Interviewer: The surface this nanobody covers is a face of strands and adjoining loops on a T9SS type A sorting domain-containing protein from Nitrosopumilales. Both chains are numbered sequentially, without antibody numbering.

The target: MRSRSAVIEAQFDNDKLILSGAVYKTLSFSEDLFIDIFDQRGNLVNEVALKDGASGHFSKVISQPFSPGVYVAQLEYHDLIVTDFFSVN

The starting nanobody: EVQLVESGGGLVQPGGSLRLSCAASDYTFSTYILGWYRQAPGKGREFVAAINYDGSTGYADSVKGRFTISRDNSKNTVYLQMNSLRAEDTAVYYCAALLLRRRADFYWGQGTQVTVSS

Here is the predicted structure of the unmutated complex.
């Protein structure tokens, strides 16, 4: 069974994007983590910093307008890459 | 450079099914998000479906419940099963390999025509 170093979940509900998950890999506190939001054409439409960079659970609520469509939320840090898709109706 | 080759397009009646395949030449296949886009005459290229290496998927609302994306990393191939086809699904379908790092890098196939007509 493969272990993951992180997981991310993206849900869009009531005009808010809820980003949640966990980072299990030990990270340097001197570096921020970023969650990038791409639209279905590949444009970067937002970038959310997890300023404390520590391993553990996180939850962020993003209240911004999104056009209808499918999006990708991606957490990337060095060789750590995890994604989830969400839809805006 | 990733080389992508689509196949499986054709003419089908409304309500019919087709299965598209896309073979990739790059041995790093497992590191890409793979997807399908389509372009109807006179329109822009639009997203259809995508699948991550861990099997998570995303679909355009217009195809949810009718289309299924899948990948077989042992064959470097991504598939699109298209059921309950409608005239509005008529388009050239493009396979795409995506690397998302602050900006998107897209690699495209040549396209395969799908025509849904009675």
């Amino acid at each position: 069974m493969r272990s993951r170093s992180a997981v991310i979940e993206a849900q869009f509900d009531n005009d808010k994007l809820i980003l949640s998950g966990a980072v299990y890999k030990t990270l340097s506190f001197s570096e921020d983590l970023f969650i990038d939001i791409f639209d279905q054409r590949g444009n970067l439409v937002n970038e959310v910093a997890l300023k404390d960079g520590a391993s553990g659970h996180f939850s962020k609520v993003i209240s911004q307008p999104f056009s209808p469509g499918v999006y990708v939320a991606q957490l990337e840090y060095h060789d750590l890459i995890v994604t989830d898709f969400f839809s805006v109706n | 450079e990733v080389q992508l080759v689509e196949s499986g397009g054709g003419l089908v009646q409304p309500g019919g099914s087709l299965r598209l395949s896309c073979a990739a030449s790059d041995y790093t296949f497992s590191t890409y998000i793979l997807g399908w886009y389509r372009q109807a005459p006179g329109k822009g290229r639009e997203f259809v479906a995508a699948i991550n290496y861990d099997g998570s998927t995303g679909y355009a609302d217009s195809v949810k419940g009718r289309f299924t994306i899948s990948r077989d990393n042992s064959k470097n191939t991504v598939y699109l099963q298209m059921n309950s086809l409608r005239a509005e699904d008529t388009a050239v379908y493009y396979c795409a390999a995506l690397l998302l790092r602050r900006r998107a890098d897209f690699y495209w196939g040549q396209g395969t025509q799908v025509t849904v007509s009675s």

How should we read the steps?

Designer: All structures and effects on binding here are computed, not measured in a laboratory. Each step mutates the nanobody and compares it with the template, the best design so far.

Interviewer: What does Y53H do in CDR2?

Designer: The predicted effect is negative. Y53 only grazes the target's R2 and I81, yet the smaller, more polar histidine leaves no reliable pose. Such light contacts hardly explain that.

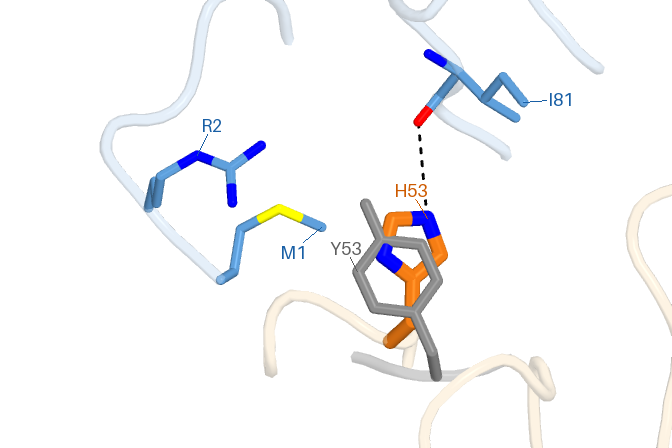
Y53H near the target's M1, R2 and I81, with the old side chain gray, the new one orange and target residues blue. Only one of the repeated predictions is pictured each time, with dashes for its possible hydrogen bonds; some don't hold up in repeat predictions, and the text doesn't count them.

Interviewer: And I51L, also in CDR2?

Designer: It has a negative predicted effect. I51 just brushes the target's F85, and the variant has no dependable placement. Moving the side chain's branch may disturb the nanobody's own packing.

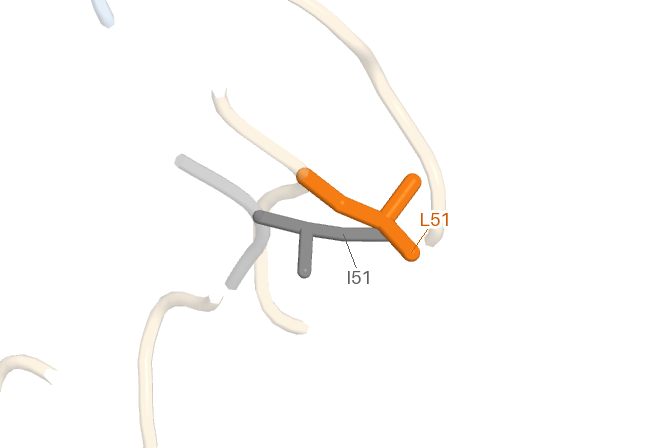
I51L, with no target residue close enough to draw.

Interviewer: What about L100K in CDR3?

Designer: The predicted effect is strongly negative. L100 rests against the target's F38 and V72, and its backbone hydrogen bonds to Q74. Lysine gives no trustworthy pose, plausibly because it brings a charge to a greasy patch.

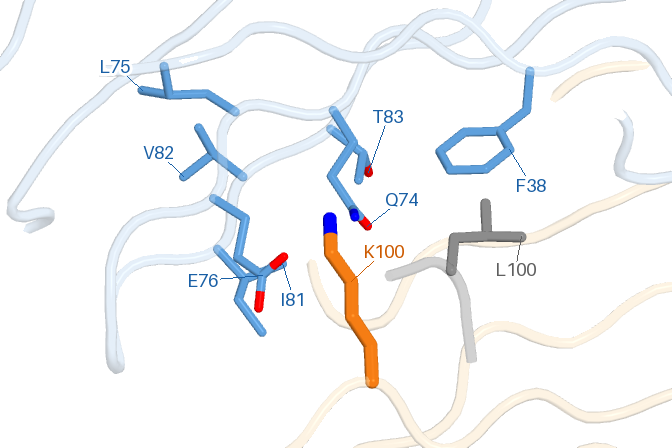
L100K laid onto the template's pose, near the target's F38, Q74, E76 and I81.

Interviewer: How does L98W fare in that loop?

Designer: It comes out negative in the prediction. L98 has no stable contact with the target, and with tryptophan the pose becomes uncertain. The bulky ring might crowd the base of CDR3.

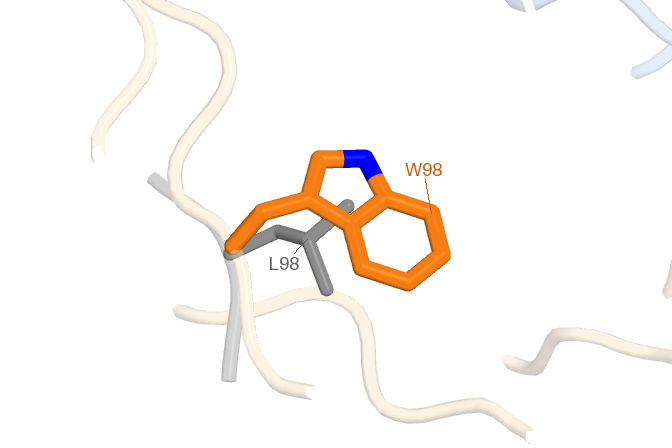
L98W, with no target residue in drawing range.

Interviewer: What happens with R102M?

Designer: A large negative effect is predicted. R102 forms a salt bridge with the target's E47. Methionine keeps a long side chain but has no charge, and no convincing pose emerges, which suggests the charge pairing matters.

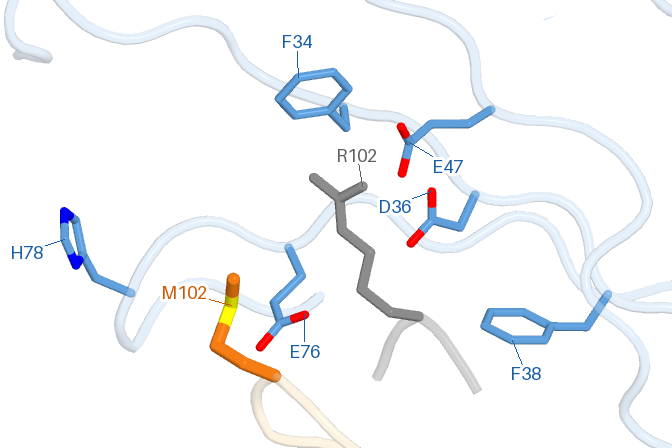
R102M laid onto the template's pose, near the target's F34, D36, F38 and E47.

Interviewer: And L98I?

Designer: The predicted effect is positive, so this becomes the template. Neither residue holds a contact with the target. Elsewhere, L100 gains packing against the target's Q74, while framework K64 loses its hydrogen bond to the target's S87. Isoleucine, compact and branched near the backbone, may support the loop better than leucine or tryptophan.

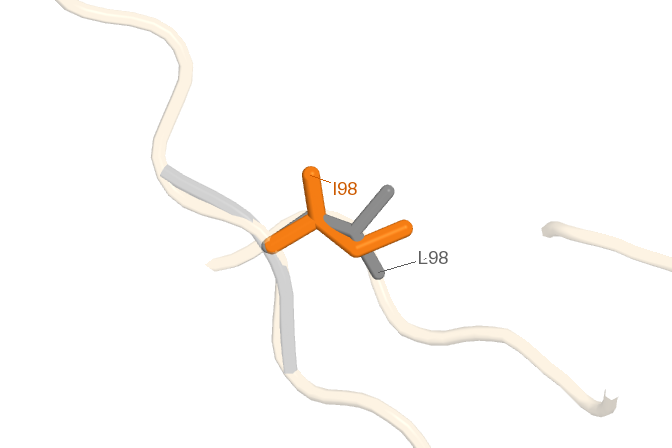
L98I, with no target residue near enough to show.

Interviewer: What does L100Y give?

Designer: A negative predicted effect. Leucine now sits against the target's F38, V72 and Q74, whereas tyrosine yields no reliable pose. Its rigid ring may be too large for that space.

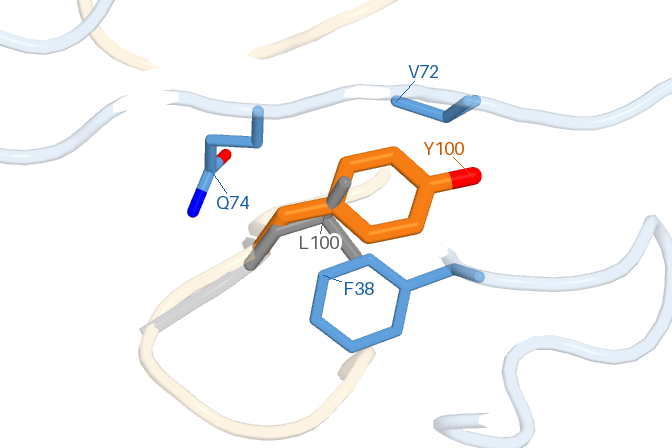
L100Y beside the target's F38, V72 and Q74.

Interviewer: How about Y53I?

Designer: Here the predicted effect is negative. In this template Y53 leans on the target's I81, and isoleucine keeps no lasting contact. Taken with histidine, this suggests that tyrosine's reach is useful.

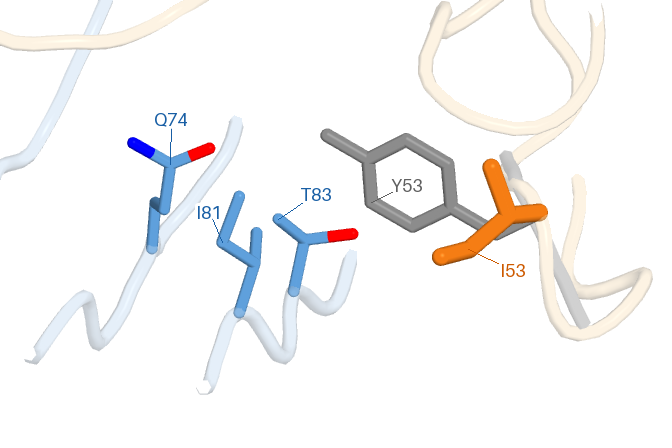
Y53I near the target's Q74, I81 and T83.

Interviewer: What comes of D105Y in CDR3?

Designer: Its predicted effect is positive, and it joins L98I in the template. Neither aspartate nor tyrosine touches the target consistently, so contacts don't explain the gain. Removing a negative charge near an acidic surface could help, as could a change in loop shape.

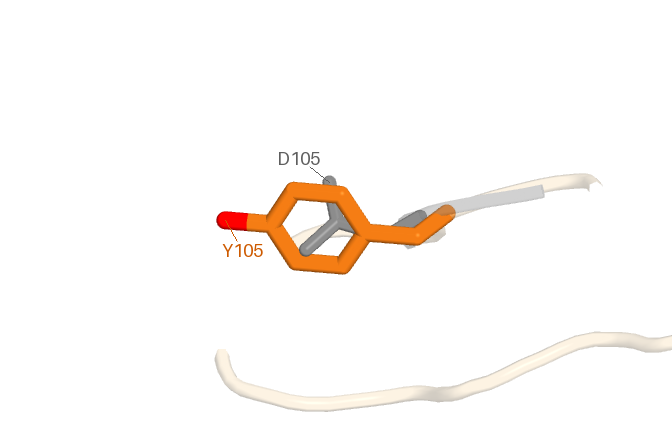
D105Y, with no target residue close enough to appear.

Interviewer: And I51L on this template?

Designer: The prediction is strongly negative. The faint contact with the target's F85 disappears. The nanobody's I33 also loses its packing on F85, and R101 its packing on the target's I81. This fits the idea that I51 helps position other residues.

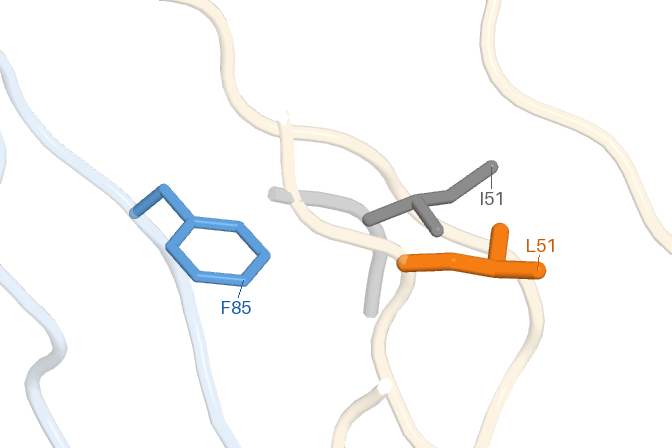
I51L near the target's F85.

Interviewer: What does G58A do in CDR2?

Designer: It has a positive predicted effect and is carried forward. Glycine scarcely reaches the target's V70 and F85, while alanine packs against both, its methyl apparently filling a small hydrophobic gap. Meanwhile Y53 trades a hydrogen bond to the backbone of the target's I81 for packing on T83.

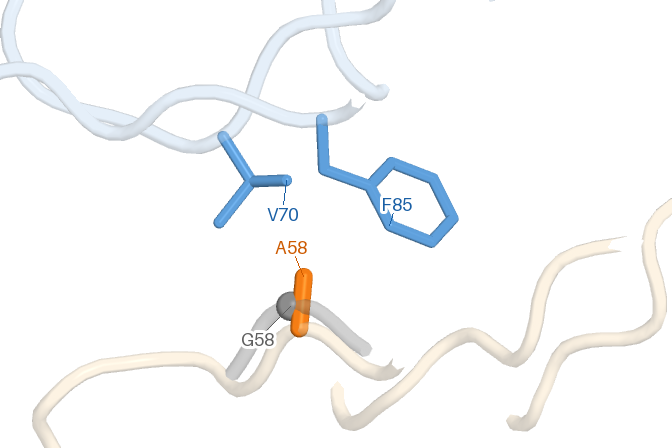
G58A beside the target's V70 and F85.

Interviewer: And R103G in CDR3?

Designer: Negative, by the prediction. Both residues only skim the target's F38. Although I33 gains contact with the target's V72, L100 loses its packing on Q74 and A104 its packing on F38. Glycine may loosen the loop that presents them.

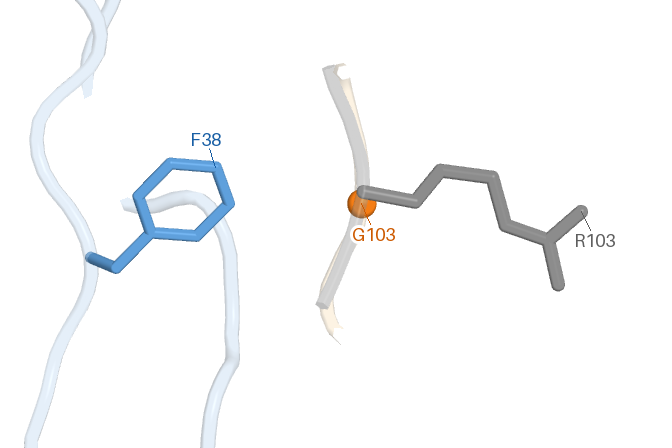
R103G near the target's F38.

Interviewer: What about T31D in CDR1?

Designer: The predicted effect is neutral, and the template stays. Neither side chain engages the target steadily, which may be why the added charge is tolerated.

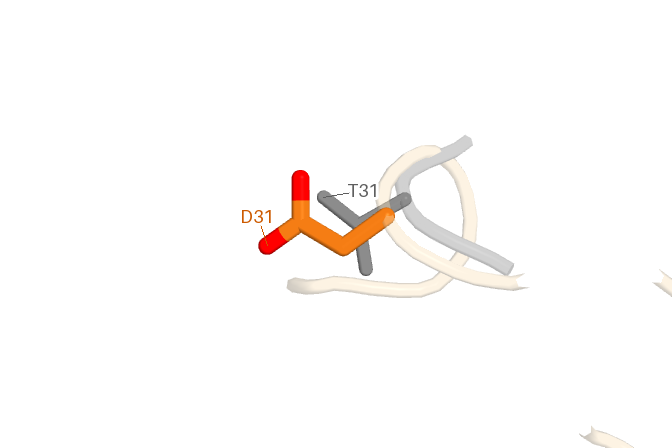
T31D, with no target residue within drawing distance.

Interviewer: How does D54A turn out in CDR2?

Designer: Essentially no change is predicted, so it isn't kept. D54 has a salt bridge with the target's R4 in the starting design, but no persistent contact in this template, and alanine has none either. I33 and S56 gain packing on the target's V72 and F85 respectively, while Y53 loses the target's T83 and R101 loses I81.

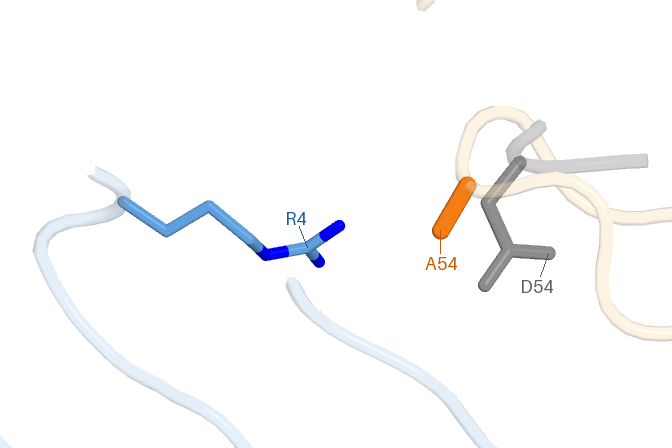
D54A near the target's R4.

Interviewer: What does L100T do?

Designer: The predicted effect is large and negative. Threonine keeps the contact with the target's F38 and the backbone bond to Q74, and even adds a hydrogen bond to Q74. But it loses leucine's packing on V72 and Q74. Elsewhere, I33 picks up V72, and Y53 swaps packing on the target's T83 for a bond to the I81 backbone. The new bonds seem a poor substitute for leucine's hydrophobic fit.

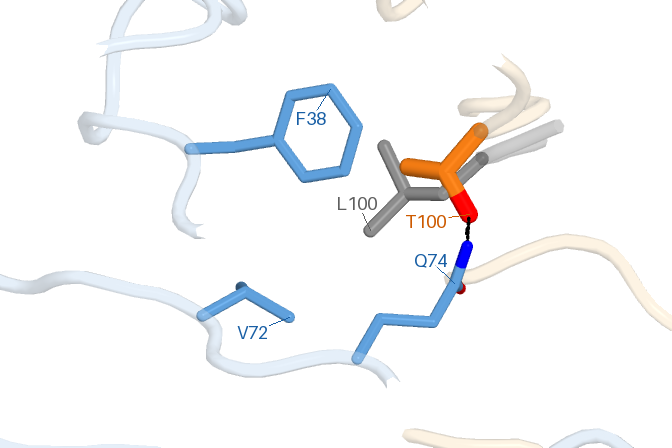
L100T beside the target's F38, V72 and Q74.

Interviewer: And I33L in CDR1?

Designer: That is neutral in the prediction and isn't adopted. Isoleucine lies against the target's F85, and leucine against V72 instead, apparently an even hydrophobic trade. N52 gains packing on the target's T83, while R101 loses it on I81.

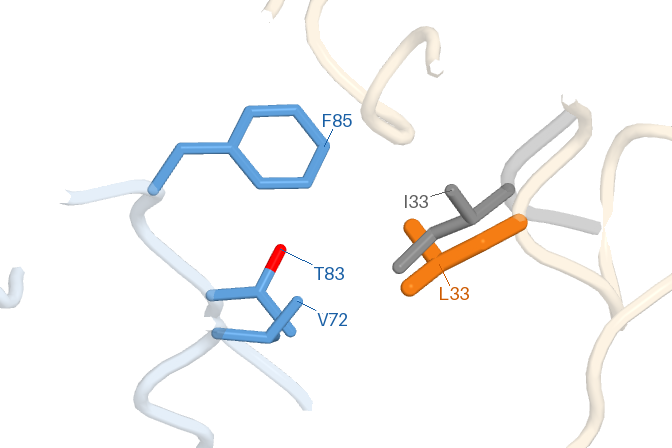
I33L near the target's V72, T83 and F85.

Interviewer: What happens with N52G in CDR2?

Designer: The predicted effect is negligible, so the template is unchanged. Asparagine hydrogen bonds to the target's T83 and packs against F85, while glycine merely grazes F85. Y53 gains packing on the target's I81, but R101 loses it, and I33 loses F85. The contacts don't explain why these losses cost so little.

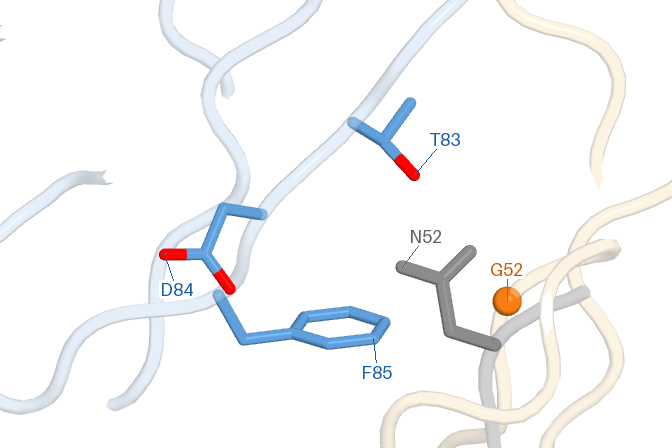
N52G near the target's T83, D84 and F85.

Interviewer: Which design is best overall?

Designer: The one carrying G58A, L98I and D105Y. It is predicted to be far better than the start, with a confidently modelled interface.

Its sequence: EVQLVESGGGLVQPGGSLRLSCAASDYTFSTYILGWYRQAPGKGREFVAAINYDGSTAYADSVKGRFTISRDNSKNTVYLQMNSLRAEDTAVYYCAAILLRRRAYFYWGQGTQVTVSS

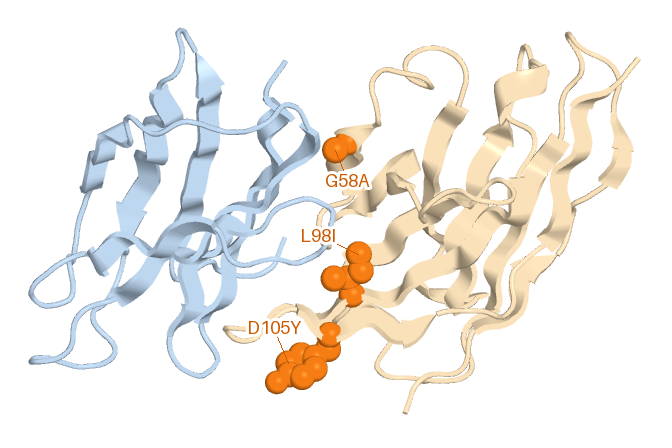
The final complex, with the target pale blue, the nanobody pale orange and the side chains changed from the start as orange spheres.

Interviewer: So what does this target want from a binder?

Designer: The predictions favor close hydrophobic packing on its strands, with a positive charge alongside. The target's F38, V72 and Q74 suit leucine at binder position 100, and its acidic D36 and E47 suit arginine at 102. Its V70 and F85 welcome a small methyl at 58, with the binder's I33 and A50 also covering F85. Tyrosine is preferred at 53, against the target's T83.

Around that core, framework Y37 and F47 meet the target's Q40, and A104 and F106 cover the loop around its G42, though none of these is varied here. Isoleucine at 51 and 98 and tyrosine at 105 are favored despite little direct contact, while 31, 33, 52 and 54 tolerate the mutations tried.

The predictions argue against charged, aromatic or small polar replacements for L100, losing the charge at 102, histidine or isoleucine at 53, leucine at 51, a bulky ring at 98 and glycine at 103.